Client: My target is a DUF4253 domain-containing protein from Acinetobacter, possibly just one domain of it.

Target sequence: MTTALYPLCQQVFPELTQVPYPLHPHEFHQFINWANTLHSNIQYVELKEYYDNGADQCYQLQQTQVDIEQLNNRIESEVEQLFAEYADATQDEQNEIDFAEHIYAILFDYLYAVAEQHDLALLLISNENPYWMLVPDQAEQIKHLIEAFNSTFSDVELYHYV

Starting design, an 84-residue minibinder: GYRFSRSMERALEEMTPAEREALEALLDELEREHGDGMVITAPGEPNAFIFFVDVNHMFKIRLVGDTLHVRDANTGERYEVRIQ

Predicted structure:
Amino acid sequence: MTTALYPLCQQVFPELTQVPYPLHPHEFHQFINWANTLHSNIQYVELKEYYDNGADQCYQLQQTQVDIEQLNNRIESEVEQLFAEYADATQDEQNEIDFAEHIYAILFDYLYAVAEQHDLALLLISNENPYWMLVPDQAEQIKHLIEAFNSTFSDVELYHYV
Amino acid sequence: GYRFSRSMERALEEMTPAEREALEALLDELEREHGDGMVITAPGEPNAFIFFVDVNHMFKIRLVGDTLHVRDANTGERYEVRIQ
Repeated sequence: MTTALYPLCQQVFPELTQVPYPLHPHEFHQFINWANTLHSNIQYVELKEYYDNGADQCYQLQQTQVDIEQLNNRIESEVEQLFAEYADATQDEQNEIDFAEHIYAILFDYLYAVAEQHDLALLLISNENPYWMLVPDQAEQIKHLIEAFNSTFSDVELYHYV
Repeated sequence: GYRFSRSMERALEEMTPAEREALEALLDELEREHGDGMVITAPGEPNAFIFFVDVNHMFKIRLVGDTLHVRDANTGERYEVRIQ
């Protein structure tokens, strides 16, 4: 079976032209391992490890002058404030808070802001714990990548975070 | 187990061995009773920490003098643990 996903990813991450396609190109984890073969292009983040979010390993951020330690300090500070507000909230207020939604929003809003300043787009892969990547902010290329990804895998979704 | 955020790792470095030992013993008990969690600092409150498992199991811990003050954020229950 063939997919347009791999050639499109080689356009977005040019070093991958040197990497043979995986044996099972329609298996999501083989795609992730392939995409990360030479550089850390796609990052995985867990809710309870939001401070180990992969920004310090992200190849595309490493090619910028972004102070990644400062970025992570800002993310961590805002998440800690969210937890402090929750701990002091009334029971009714606590029942209204979706922590996962708020923590990921803080994280990805900061990544989006940095990406926008450097002509990068933030893409997310929907999953219990999300994946994220930064790609060149080129609308047509992004559209084709998303279409190819979503036609290749049925149980995860790639989308543009805006 | 339980995990420390970056800010919490820095806070641990500033504690005395007795304070750290007492805090970790408390965290071991909370983890045993409620499950795997993470530990973070509370912004704007020196020597305050939060142990979080899920929305139903969250504890605010404050180190004051020779005592750890614990509050269950969901029930409002409070207790204290003396540091040796």

What is the site like?

Consultant: It combines a target loop, Glu46 to Asp52, with helical residues including Glu76, Glu80, Phe83, Tyr86, Ala87 and Phe99. The starting design has no reliable predicted placement on the target. All structures and binding effects here come from computation, not laboratory measurement.

Client: Take tyrosine in place of the binder's Ile40, with threonine in place of Ala73. Is that enhancing, neutral or detrimental?

Consultant: Detrimental, by prediction. Position 40 is in the first strand and 73 in a loop. Neither design docks convincingly, so contacts cannot explain the drop. The starting sequence remains the working design.

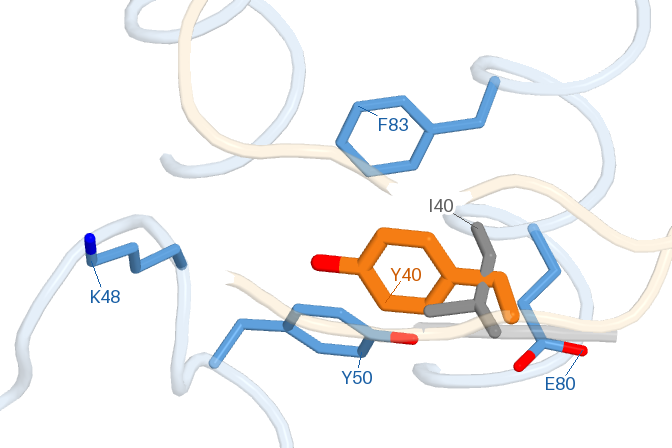
Tyrosine in place of Ile40 near target Lys48, Tyr50, Glu80 and Phe83, with the old side chain gray, the new one orange and target residues blue. These views use one predicted model apiece and draw its polar contacts as dashes; a bond that most other predictions lack is treated as absent in the text.

Client: What is the effect of tyrosine in place of Ser7 and leucine in place of Ala73?

Consultant: Negative, as modelled. Both add bulk, in the first helix and the loop respectively, but there is still no dependable pose to interpret. Neither is kept.

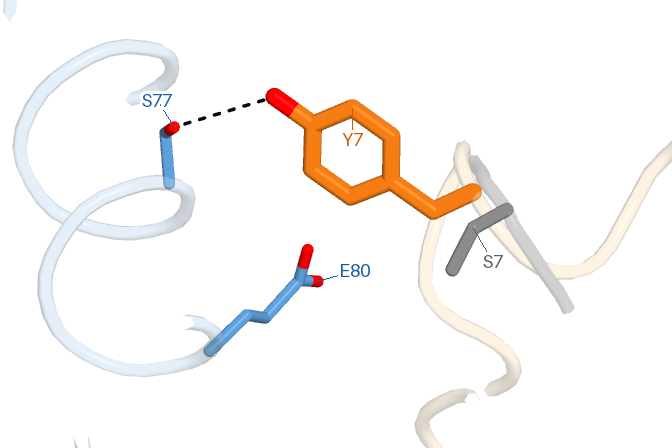
Tyrosine in place of Ser7 near target Ser77 and Glu80, with the old binder laid onto the new pose.

Client: Is leucine in place of Met38, with valine in place of Ile40, positive, negative or null?

Consultant: Strongly positive in the prediction. A well-defined complex appears. In the binder's first strand, Leu38 rests against target Lys48, Tyr50, Tyr51 and Phe83, while Val40 meets Glu80 and Phe83. Compact, branched hydrocarbons probably suit these aromatic rings and the nonpolar stems of the charged residues, though the credit cannot be divided. This becomes the working design.

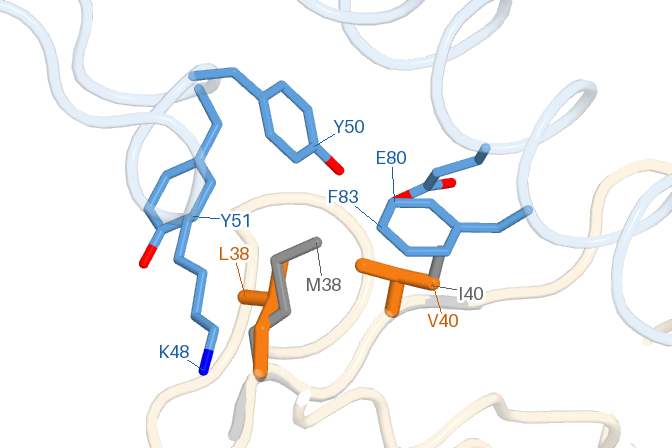
Leucine in place of Met38 and valine in place of Ile40, with target Lys48, Tyr50, Tyr51, Glu80 and Phe83.

Client: Should I worry about proline in place of Thr16 and tyrosine in place of Phe52?

Consultant: No, they should enhance binding, and both carry forward. Loop position 16 has no lasting target contact either way. In the second strand, Tyr52 lies against target Lys48, Phe83 and Phe99, as phenylalanine does. Proline may stiffen the loop, or the hydroxyl may suit a partly exposed spot, but the contacts show no cause.

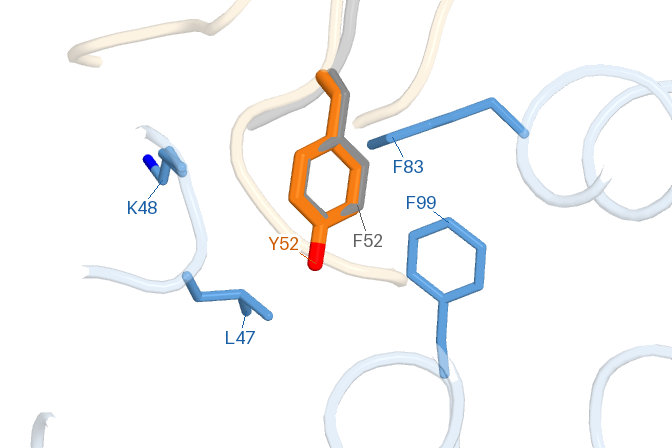
Tyrosine in place of Phe52, with target Leu47, Lys48, Phe83 and Phe99.

Client: Tell me what valine in place of Ala73 does to affinity.

Consultant: It raises predicted affinity and joins the working design. This loop residue keeps touching target Ala87 but gives up a backbone hydrogen bond to Gln94, and binder Met58 loses contact with Phe83 and Ala87. The change comes alone, so the gain is its own. Valine may fit Ala87 more snugly, although the lost contacts leave that uncertain.

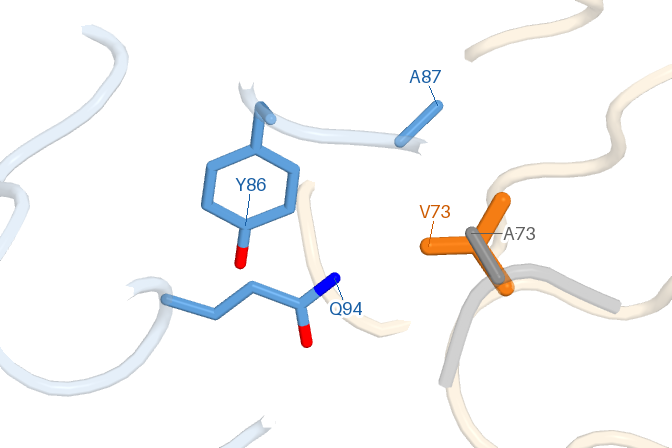
Valine in place of Ala73, with target Tyr86, Ala87 and Gln94.

Client: With leucine in place of Val53 and serine in place of Arg71, does the mutant gain or lose affinity?

Consultant: It is predicted to lose a great deal. Position 53, in the second strand, retains its backbone hydrogen bond to target Lys48. In the fourth strand, Arg71 bonds to the target's Ala87 backbone and forms a salt bridge with Asp88; short, uncharged serine does neither. Binder Val55 also leaves Tyr86 and Phe99. Either change could be responsible, and both are dropped.

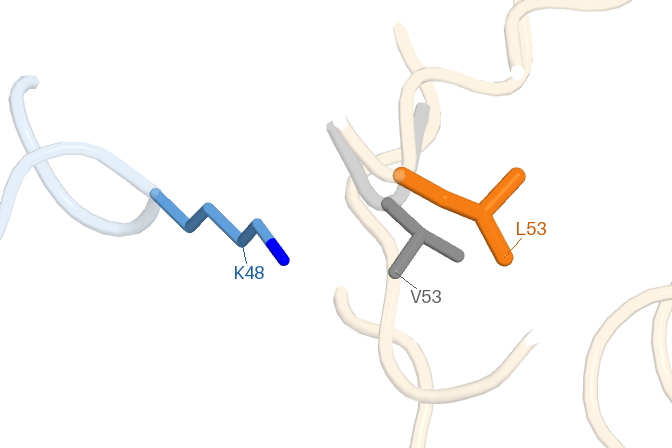
Leucine in place of Val53, beside target Lys48.

Client: How would you classify glutamine in place of Asp36 with lysine in place of Val55?

Consultant: Severely detrimental in the model, so neither stays. Loop position 36 keeps its backbone bond to target Lys48. Val55, also in a loop, nestles against target Tyr86 and Phe99, whereas lysine makes just a backbone bond to Tyr86. That bond may be poor compensation for lost hydrophobic packing.

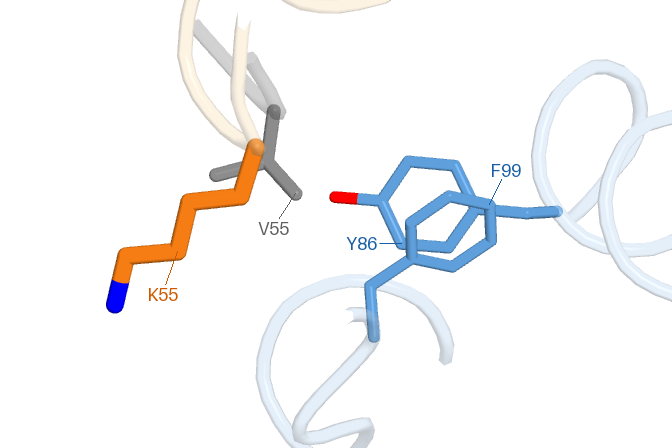
Lysine in place of Val55, with target Tyr86 and Phe99.

Client: What is the verdict on valine in place of Thr41 and arginine in place of Asn74?

Consultant: Positive, computationally. In the first strand, valine gives up threonine's hydrogen bond to target Glu80 and only grazes it. Loop position 74 merely brushes Gln91 either way. Binder Pro43 gains contact with Ala84, while Ser5 and Val40 lose theirs with Glu80. That exchange does not clearly explain the improvement, but both changes enter the working design.

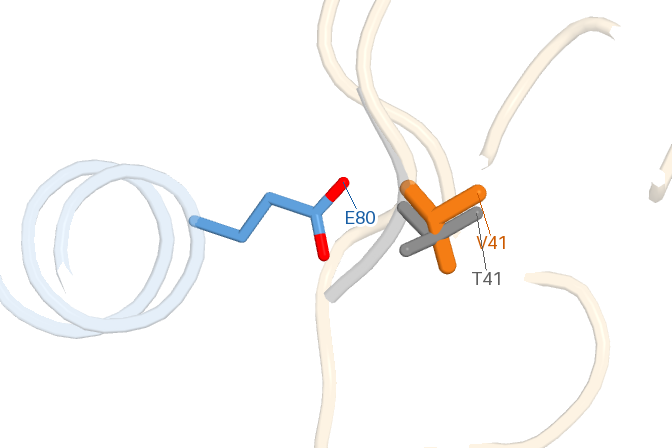
Valine in place of Thr41, beside target Glu80.

Client: Is the effect of proline in place of Tyr2 and tyrosine in place of Ile50 positive, negative or null?

Consultant: The predicted effect is positive, and both are kept. Position 2, in the opening loop, stays clear of the target. The binder's Ile50, in the second strand, touches Phe83; tyrosine extends to Ala84 and Ala87 too, plausibly because small alanines leave room for a broad ring. Binder Arg6 also trades a salt bridge with Glu76 for one with Asp56 and bonds to the target's Tyr51 backbone, so the ring may not be the whole story.

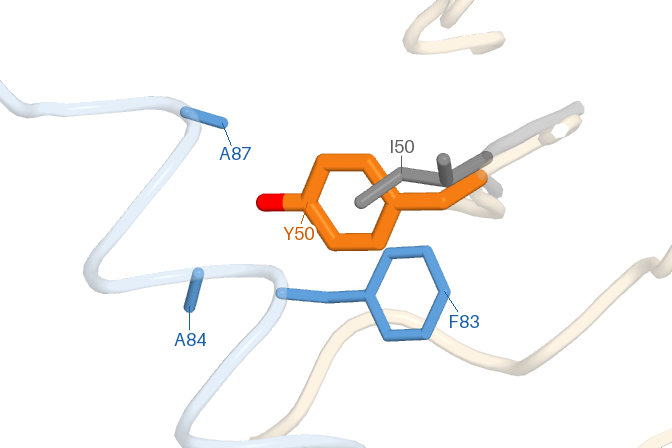
Tyrosine in place of binder Ile50, with target Phe83, Ala84 and Ala87.

Client: Might isoleucine in place of both Leu38 and Val53 wreck binding?

Consultant: Binding is predicted to worsen, so the working design stands. Ile38 still meets target Lys48 and Tyr51 but misses the target's Tyr50, perhaps because it branches closer to the backbone. Ile53 preserves the backbone bond to Lys48, yet binder Val55 loses Tyr86 and Phe99, as it does in the Leu53 mutant. Extra bulk at 53 may displace that loop.

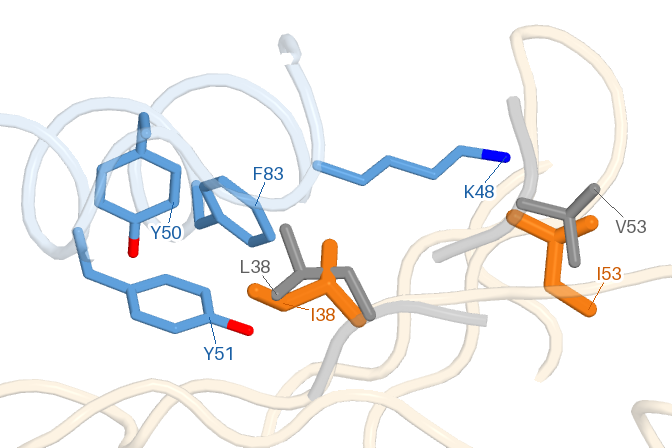
Isoleucine in place of Leu38 and Val53, with target Lys48, Tyr50, Tyr51 and Phe83.

Client: What do lysine in place of Ser5 and proline in place of Val53 do to affinity?

Consultant: They lower it sharply in the prediction, and no credible pose remains. In the working design, loop residue Ser5 touches target Tyr51, and Val53 bonds through its backbone to Lys48. Proline lacks an amide hydrogen and fits strands poorly, making it a likely culprit, though lysine could also crowd Tyr51. Both are discarded.

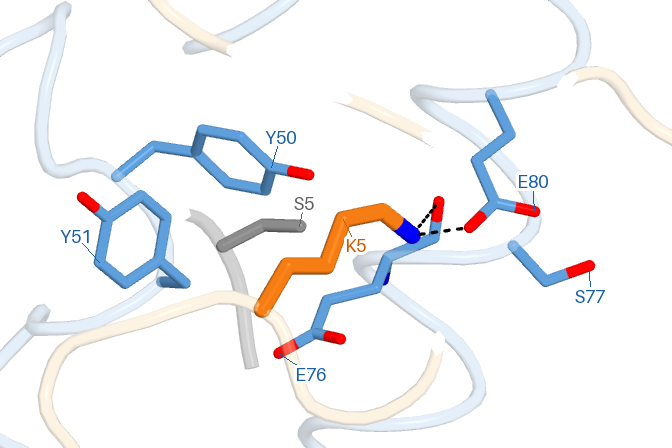
Lysine in place of Ser5, with target Tyr50, Tyr51, Glu76, Ser77 and Glu80.

Client: Does a mutant with lysine in place of both Phe4 and Arg6 gain or lose affinity?

Consultant: It loses heavily, as computed, and is set aside. Loop position 4 keeps its backbone bond to target Tyr51. In the first helix, Lys6 still touches Tyr51 and bonds through its backbone to Glu76, but lacks arginine's Asp56 salt bridge and bond to the Tyr51 backbone. Arginine's forked tip can engage several partners, so charge alone may not suffice. Removing Phe4's ring could hurt too.

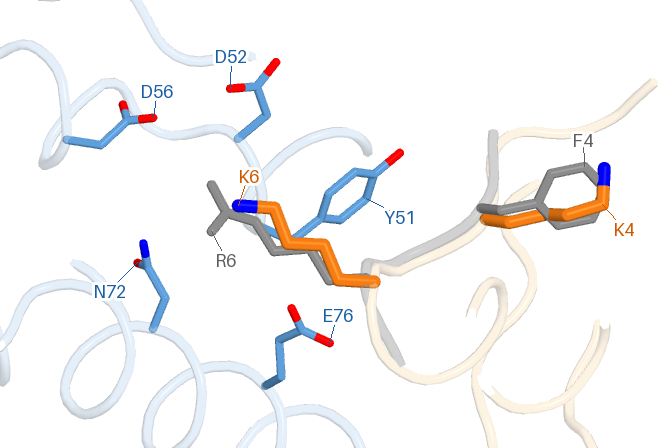
Lysine in place of Arg6 and Phe4, with target Tyr51, Asp52, Asp56, Asn72 and Glu76.

Client: Is histidine in place of Asp36, with aspartate in place of Leu38, enhancing, neutral or detrimental?

Consultant: Highly detrimental, the prediction says, and neither is adopted. The binder no longer docks reliably. Asp36 normally offers a backbone bond, which histidine could in principle retain. Leu38 lies against target Lys48, Tyr50 and Tyr51, where a carboxylate would probably shed water at considerable cost.

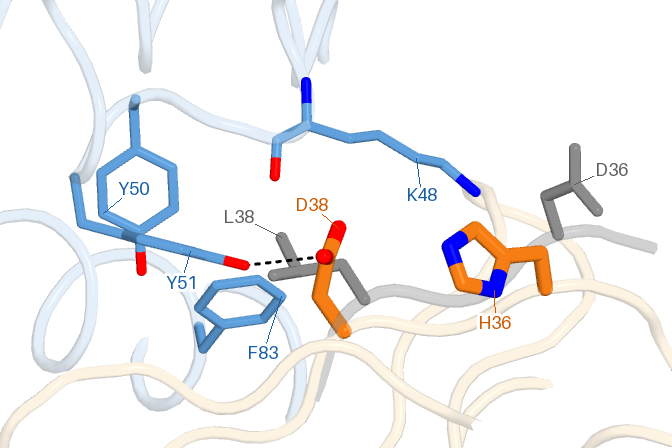
Aspartate in place of Leu38 and histidine in place of Asp36, with target Lys48, Tyr50, Tyr51 and Phe83.

Client: Briefly, what is the effect of aspartate in place of Val40?

Consultant: Very negative in the model, with no trustworthy pose left, so valine stays. Val40 sits against the target's Tyr50 and Phe83. Aspartate likely buries a charge between those rings, near the similarly charged Glu80. This single change accounts for the loss.

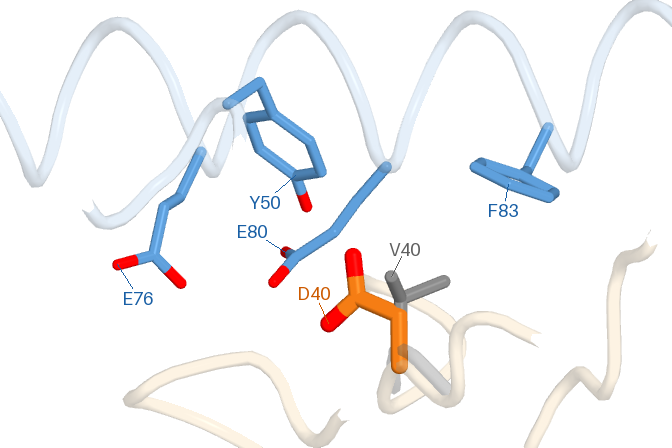
Aspartate in place of Val40, laid onto the earlier design's pose, with target Tyr50, Glu76, Glu80 and Phe83.

Client: Positive, negative or null for glutamate in place of both Arg10 and Leu38?

Consultant: Markedly negative, by prediction, and both are dropped. Again the complex becomes uncertain. Arg10, in the first helix, only skims target Asn73, but reversing its charge may be unwelcome near an acidic surface. Glutamate at 38, like aspartate, probably cannot replace leucine's packing, even with the target's positive Lys48 nearby.

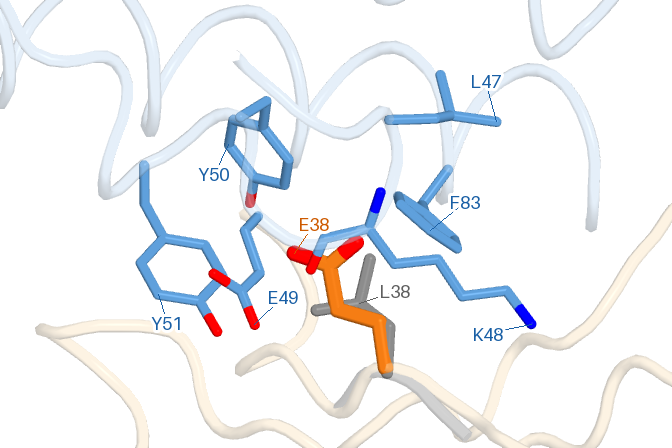
Glutamate in place of Leu38, laid onto the earlier design's pose, with target Lys48, Tyr50, Tyr51 and Phe83.

Client: Should asparagine in place of Arg6 and glycine in place of Leu38 concern me?

Consultant: Yes, binding is expected to worsen greatly, so neither carries forward. Asn6 hydrogen-bonds to target Glu76 but loses arginine's links to Tyr51 and Asp56. Glycine, having no side chain, abandons leucine's contacts altogether. Both changes probably loosen the hold on the target loop.

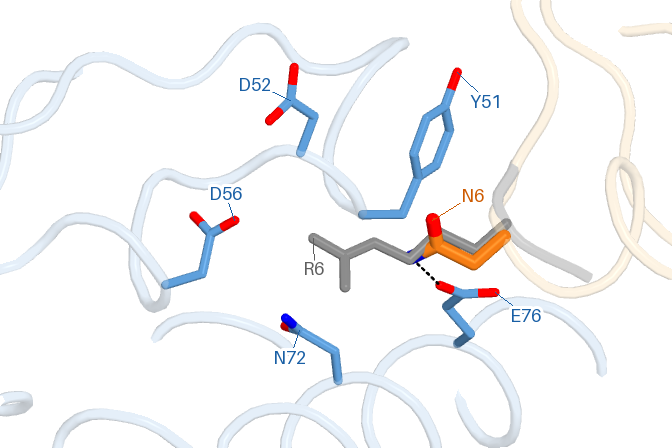
Asparagine in place of Arg6, with target Tyr51, Asp52, Asp56, Asn72 and Glu76.

Client: Tell me how asparagine in place of Ser7 and proline in place of Val73 affect affinity.

Consultant: They lower modelled affinity substantially and are not kept. Ser7's side chain hydrogen-bonds to target Glu76 and Glu80; asparagine's retains the Glu80 bond but not the other. Binder Arg6 swaps Asp56 for Glu69, suggesting a shifted helix. Meanwhile, Pro73 only grazes Ala87 and Gln94, where valine presses against Tyr86 and Ala87. Either disturbance could matter.

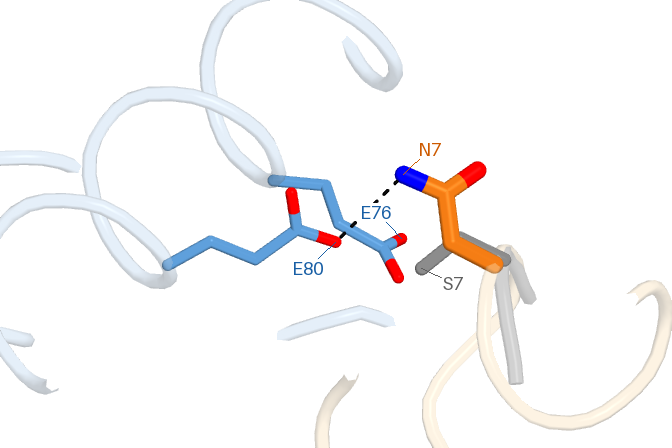
Asparagine in place of Ser7, with target Glu76 and Glu80.

Client: With leucine in place of Pro43 and lysine in place of Arg71, is affinity gained or lost?

Consultant: Much is lost, according to the prediction, and the working design stands. Loop residue Pro43 fits against target Glu80, Gln81 and Ala84, while leucine keeps only Gln81, perhaps lacking proline's compact rigidity. Arg71 by now just brushes Ala87, and lysine makes no lasting contact. Binder Arg3 also loses its Glu46 salt bridge and its packing against Lys48 and Glu49.

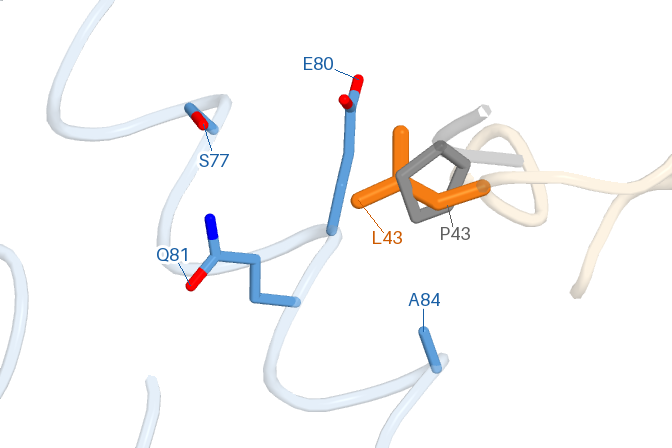
Leucine in place of Pro43, with target Ser77, Glu80, Gln81 and Ala84.

Client: Which design is best overall?

Consultant: The working design carrying Pro2, Pro16, Leu38, Val40, Val41, Tyr50, Tyr52, Val73 and Arg74. Its predicted binding is far better than the start's, with a confidently modelled interface.

Its sequence: GPRFSRSMERALEEMPPAEREALEALLDELEREHGDGLVVVAPGEPNAFYFYVDVNHMFKIRLVGDTLHVRDVRTGERYEVRIQ

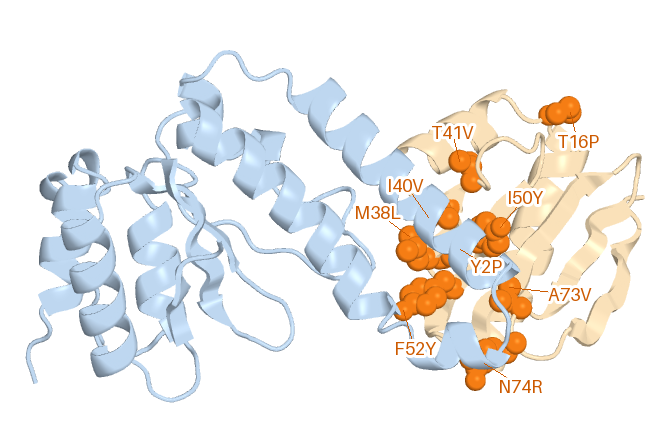
The whole final complex, with the target pale blue, the binder pale orange and side chains that differ from the start as orange spheres.

Client: What does this target want from a binder?

Consultant: The predictions favor a hydrophobic center. Binder Leu38 and Val40 cover the target's Tyr50, Tyr51 and Phe83. The binder's aromatic Tyr50 and Tyr52 flank Phe83, while nonpolar Val55, Met58 and Val73 meet Tyr86, and compact Pro43 touches Ala84.

Around that center, they favor Arg3 and Arg6 for the target's acidic Glu46, Glu49 and Asp56, a small hydroxyl at 7 for Glu76 and Glu80, and Arg74 for Gln94 and Asn95. Backbone bonds from binder positions 4, 36 and 53 secure the target loop.

They argue against charge at 38, 40 or 55, glycine at 38, larger side chains or proline at 53, proline at 73, and replacing Arg6, Pro43 or Arg71. Of these warnings, only aspartate at 40 rests on an isolated change; the rest are inferred from pairs.